Nanobody design against a bacterial DUF3703 protein

The target is a bacterial DUF3703 domain-containing protein, possibly one domain of a longer chain. Its sequence is: MNIRQAVKPYVVERLHMAKSAFLNDQSKEGFRHLENAHVLGQHSTYFHTRVHFEMLKYGFRQGDTNEVFGQILRIIGAITKTSLGLLPRGNTGGANVSAFKSMPISPENLAILDKIKHESK

The site lies mainly along a helix near the target's N-terminus. The binder is a 126-residue nanobody (VHH) that starts as: QVQLVESGGGLVQAGGSLRLSCAVSGRDLSLYAVGWFRQAPGKEREFVATIYWPSGTTLYADSVKGRFTISRDTAKNMVFLQMNSLKIEDTALYYCAVIDLRGFRKADRPESYDYWGQGTQVTVSS

Predicted complex (target, then binder):
Amino acid sequence: MNIRQAVKPYVVERLHMAKSAFLNDQSKEGFRHLENAHVLGQHSTYFHTRVHFEMLKYGFRQGDTNEVFGQILRIIGAITKTSLGLLPRGNTGGANVSAFKSMPISPENLAILDKIKHESK
Amino acid sequence: QVQLVESGGGLVQAGGSLRLSCAVSGRDLSLYAVGWFRQAPGKEREFVATIYWPSGTTLYADSVKGRFTISRDTAKNMVFLQMNSLKIEDTALYYCAVIDLRGFRKADRPESYDYWGQGTQVTVSS
């Protein structure tokens, strides 16, 4: 089982938690679940794009123009990275200065990734 | 075919404890959550608790927080509901159910759940 298959249940879980939180008007909690889904799913083009799409919807819901434009750029990057192989790590500069939002990694996600890495052997 | 079998119900005095079990067969639970619901006579089915299978994250109804604990045994495909400090109003038929996480529905709503057990009766006496 490759790492992308092993993370799928956890990414799906986080996306579900996010949607449930948004339906309960818990927008901050919902976005936190999207951040966690991003950490776990960023190696899958499908999940990476899917998470950014959900973040885009969050930006519209909140009226947050920076979030909306940042997520549009992130979606474009996720799609083109698949087509072009590897884009330069220029988003390090973008992450520090641009409208891109920094994504925190929680101890929970690090533990999940470590567990998956160990089990995938 | 998915089967859910509840057990552990019974008669208990107020302030007592009871542990319910739910055995799930016929389905890999890796993309599911398992919940407990209860229904008293003449009332609608009420959310009690849910556990997300992948991480073990839990969700509780306000009426049971601090008294009930949901847990799972991934090796046996079983879910447990430890009920402490039981009250007369906890008297109900308790059901376990599974929800497909890919459907993106609320985990605290009975209409979101795909498969249900037959239920186990819990009766709390004074």

Numbering is sequential along each chain and follows no antibody scheme. All complexes here are modelled, so structures and binding outcomes alike are predictions rather than measurements.

At the start, the binder's CDR1 and CDR2 cover the target helix from P9 to M17, and CDR3 continues along it to N24. Each step mutates the running best, initially the starting design, and only improvements are carried forward.

Step 1. After S55->K in CDR2, the binder is predicted to hold the target far more loosely than the running best does. Binder S55 hydrogen-bonds to target E13 through both backbone and side chain. Lysine might seem a good partner for glutamate, but it probably cannot reproduce the short reach of the hydroxyl. The variant has no reliable pose in which to check this.

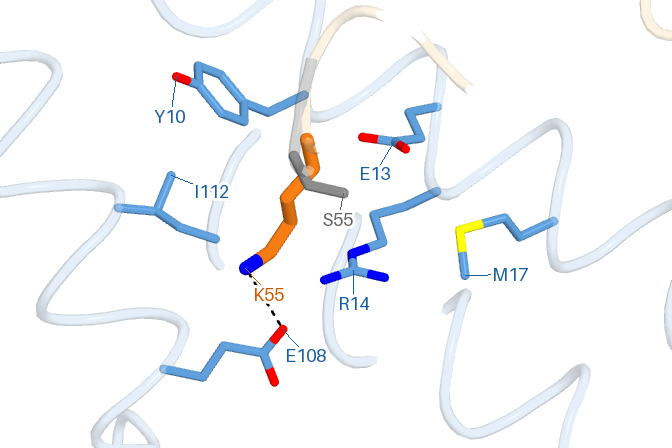
S55->K near target Y10, E13 and R14, with the old side chain gray, the new one orange and target residues blue. Throughout, dashed lines are the polar contacts of just the one model drawn; some don't hold up in repeat predictions, and the text doesn't count them.

Step 2. Once P54->L in CDR2 and F104->P in CDR3 are made, the binder is expected to bind more loosely. Binder P54 rests against target P9, Y10 and E13, while binder F104 covers target L15, H16, K19 and R50. Losing the aromatic ring is a plausible cost, but the new contacts are uncertain and neither mutation is tested alone.

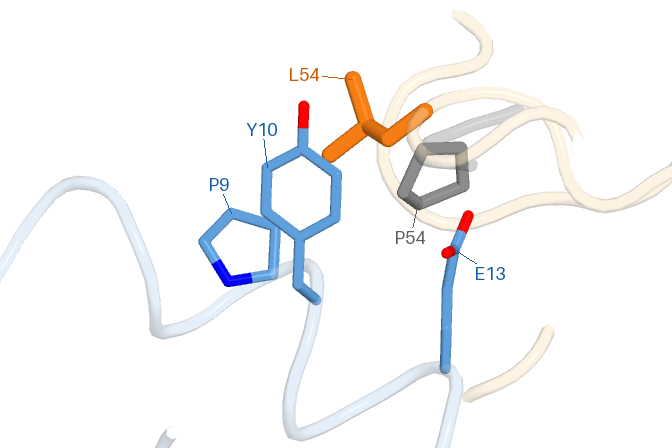
P54->L beside target P9, Y10 and E13.

Step 3. If the binder is mutated by L101->F in CDR3, it is predicted to bind less strongly. The leucine lies against target E13 and H16, in the middle of the site. A larger, rigid ring may not fit there, although the variant cannot be placed with confidence.

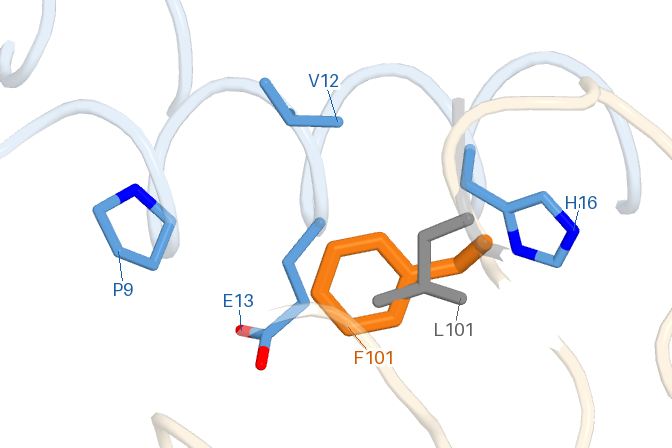
L101->F with target P9, V12, E13 and H16.

Step 4. If the binder is given K106->R in CDR3, it is expected to bind about the same. Arginine, like lysine, leans on target L23 and hydrogen-bonds to target N24, so the two long, basic side chains appear to do the same job. The running best keeps K106.

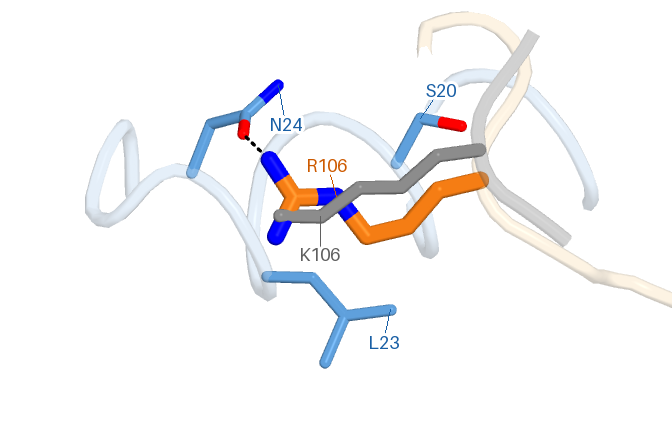
K106->R beside target S20, L23 and N24.

Step 5. For the binder carrying S55->R, the modelled association is strongly disfavored relative to the running best. The hydroxyl that bonds to target E13 is again removed, and no dependable pose emerges. As with lysine, a complementary charge seems a poor substitute for a small, well-placed donor.

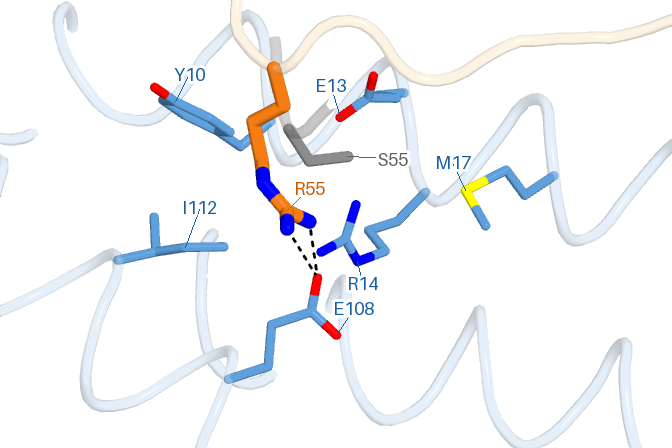
S55->R among target Y10, E13, R14 and M17.

Step 6. The binder is modified through P54->V, and its predicted affinity holds about steady. Valine keeps the packing against target P9, Y10 and E13 and adds backbone hydrogen bonds to target Y10, E13 and K115. The backbone of binder W53 also bonds to target E13. The contacts do not explain why these additions bring no gain, and the valine is not kept.

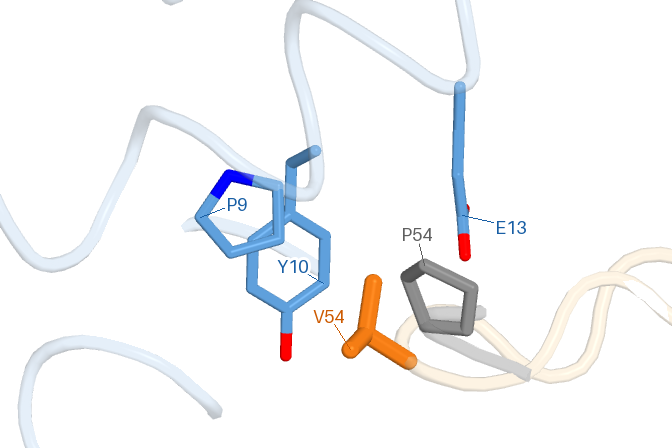
P54->V with target P9, Y10 and E13.

Step 7. After S55->E, the binder's computed hold on the target is far looser than that of the running best. The variant's pose is unresolved, but an acid replaces the serine bonded to target E13. Repulsion may contribute, yet both basic replacements also fare badly, which points to size or the lost hydroxyl as the shared cause.

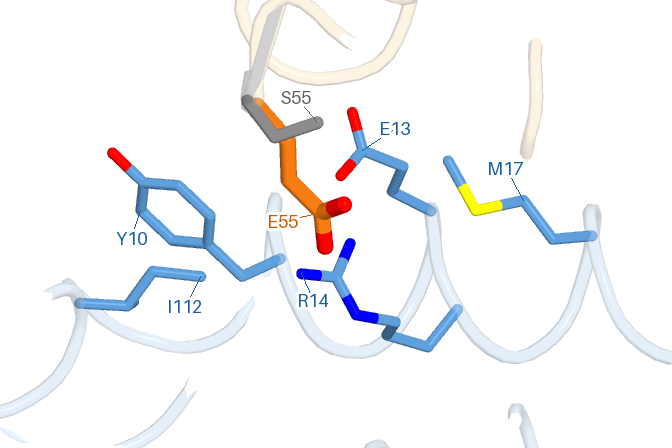
S55->E laid onto the earlier design's pose, near target Y10, E13 and R14.

Step 8. Once S30->L in CDR1 and Y52->R in CDR2 are introduced, predicted binding is much looser. Binder S30 only grazes target P9, whereas binder Y52 lies across target E13, H16 and M17. The lost ring is the likelier cause, but the mutations come together and yield no trustworthy pose.

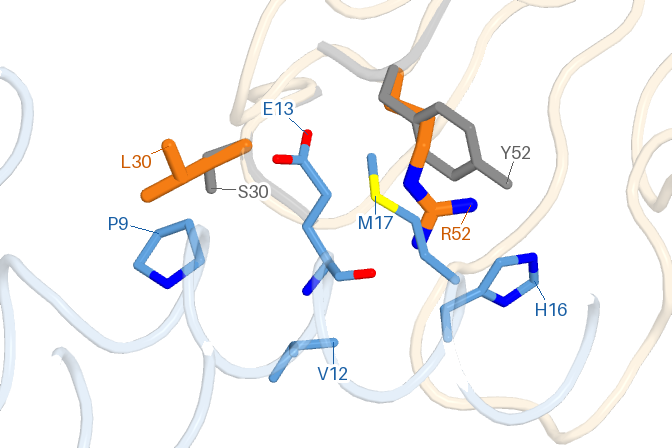
Y52->R and S30->L laid onto the earlier design's pose, with target P9, E13, H16 and M17.

Step 9. If CDR3 is mutated by F104->W and A107->Y, the binder is predicted to bind more strongly. Phenylalanine contacts target L15, H16, K19 and R50, while tryptophan keeps only K19 of these and reaches target E54. Alanine hardly meets target H16 and S20, while tyrosine packs against S20. Binder K106 also gains packing with target N24. The larger rings may cover this surface better, though their separate effects are unknown. Both mutations enter the running best.

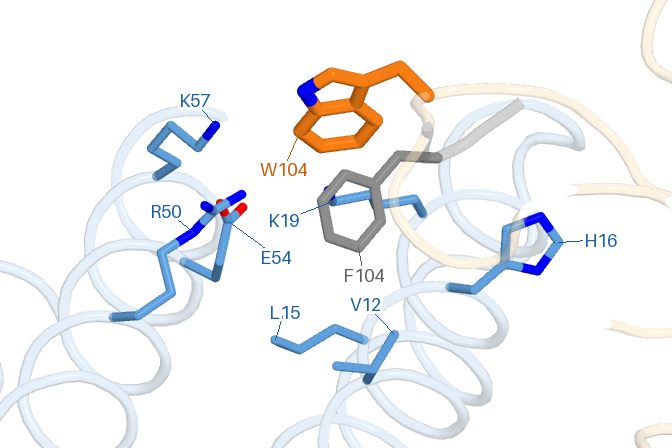
F104->W among target L15, H16, K19, R50 and E54.

Step 10. If the binder is given I99->R in CDR3, it is expected to bind far worse. The isoleucine only brushes target H16, so lost contact hardly explains the drop, and the arginine's placement is uncertain. A long, charged side chain at the base of CDR3 may disturb the loop.

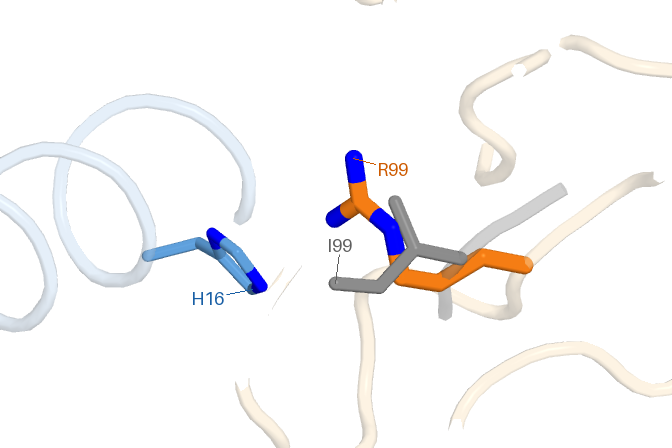
I99->R near target H16.

Step 11. For the binder carrying S55->P, association is predicted to be strongly disfavored. In the running best, the serine rests on target Y10 as well as bonding to target E13. Proline has neither a hydroxyl nor a backbone NH to donate, which suggests that compactness alone is not enough. No convincing pose is found.

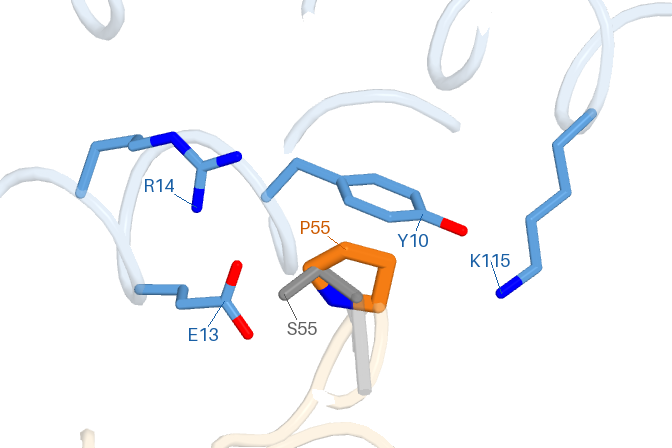
S55->P laid onto the earlier design's pose, with target Y10, E13, R14 and K115.

Step 12. The binder is modified through P54->H, and its computed affinity rises. Like proline, histidine packs against target P9 and Y10. It trades packing on target E13 and a backbone bond to Y10 for a backbone bond to E13, and adds a hydrogen bond to target E119. Elsewhere, binder T57 bonds to target R14, and binder R72 no longer sits near the like charge of target K115. A ring that both packs and hydrogen-bonds may offer what proline and valine cannot. H54 joins the running best.

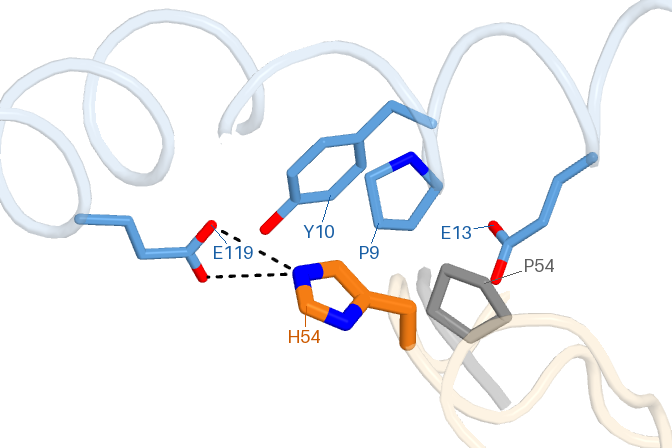
P54->H with target P9, Y10, E13 and E119.

Step 13. After K106->Y, the binder is predicted to hold on more loosely than the running best does. The lysine packs against target L23 and N24, and hydrogen-bonds to N24 and the backbone of L23. Tyrosine retains only the L23 packing, so the unreplaced polar contacts probably account for the loss.

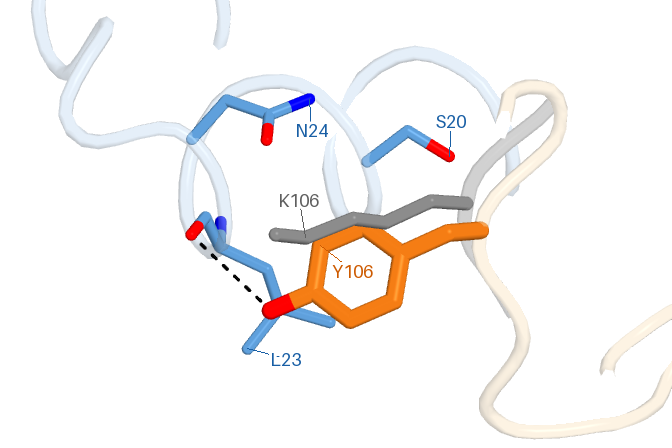
K106->Y beside target S20, L23 and N24.

Step 14. Once K106->P is made, the modelled binder binds more tightly. Proline also gives up the lysine's hydrogen bonds, but it settles against target S20 and L23, and binder R109 picks up a bond to target N24. Binder L101 gains contact with target V12, and binder W104 exchanges target K19 for H16. Proline may hold CDR3 in a shape that fits the helix better. It is carried forward.

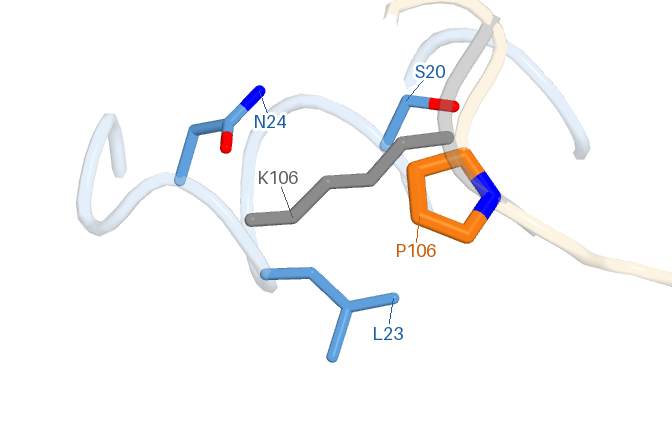
K106->P beside target S20, L23 and N24.

Step 15. If the binder is mutated by I99->N, it is predicted to bind about as strongly. Asparagine, like isoleucine, makes only glancing contact with target H16. Polarity thus seems tolerated, suggesting that arginine's problem is length or charge. The running best keeps I99.

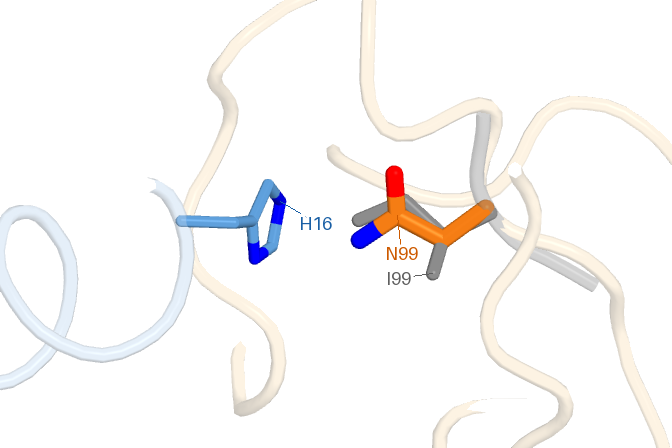
I99->N near target H16.

Step 16. If the binder is given R105->T in CDR3, it is expected to bind much as before. Either residue bonds to target H16 through its own backbone, which likely explains why the side chain matters little. The binder keeps R105.

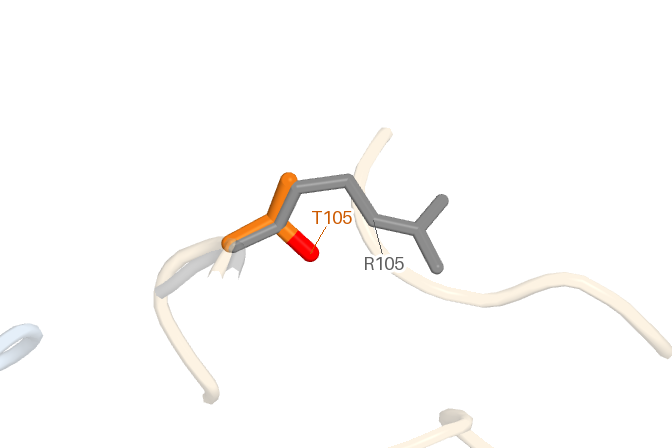
R105->T, with no target residue close enough to be drawn.

The overall best is the design from step 14, carrying P54->H, F104->W, K106->P and A107->Y. It is predicted to bind far better than the start, with moderate confidence in the modelled interface. Its sequence is: QVQLVESGGGLVQAGGSLRLSCAVSGRDLSLYAVGWFRQAPGKEREFVATIYWHSGTTLYADSVKGRFTISRDTAKNMVFLQMNSLKIEDTALYYCAVIDLRGWRPYDRPESYDYWGQGTQVTVSS

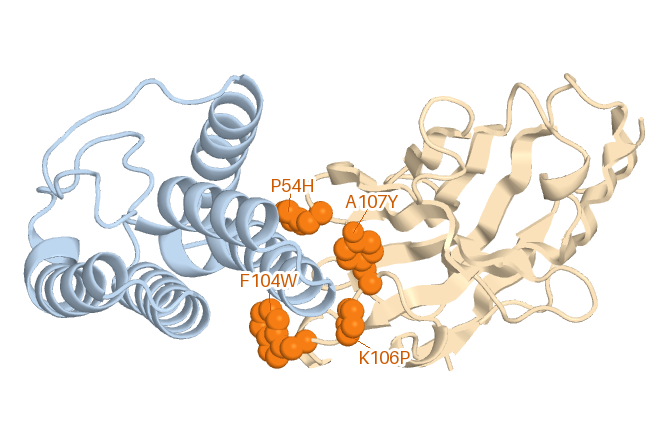
The whole final complex, with the target pale blue, the binder pale orange and side chains that differ from the start as orange spheres.

The predictions favor a binder anchored around target E13 and H16. In CDR2, they favor serine at 55 bonding to target E13, and histidine at 54 packing against target P9 and Y10 while reaching E119. Binder Y52 spans target E13, H16 and M17 and appears worth keeping, though it is never changed alone. Binder L31 and T57 add contacts but are untested.

In CDR3, the predictions favor leucine at 101, proline at 106 against target S20 and L23, and the aromatic pair of tryptophan at 104 and tyrosine at 107. A hydrogen bond to target N24 seems useful, and binder D108 and R109 supply such bonds in the final design. The predictions argue against long charged residues or proline at binder position 55, arginine at 99, phenylalanine at 101 and tyrosine at 106.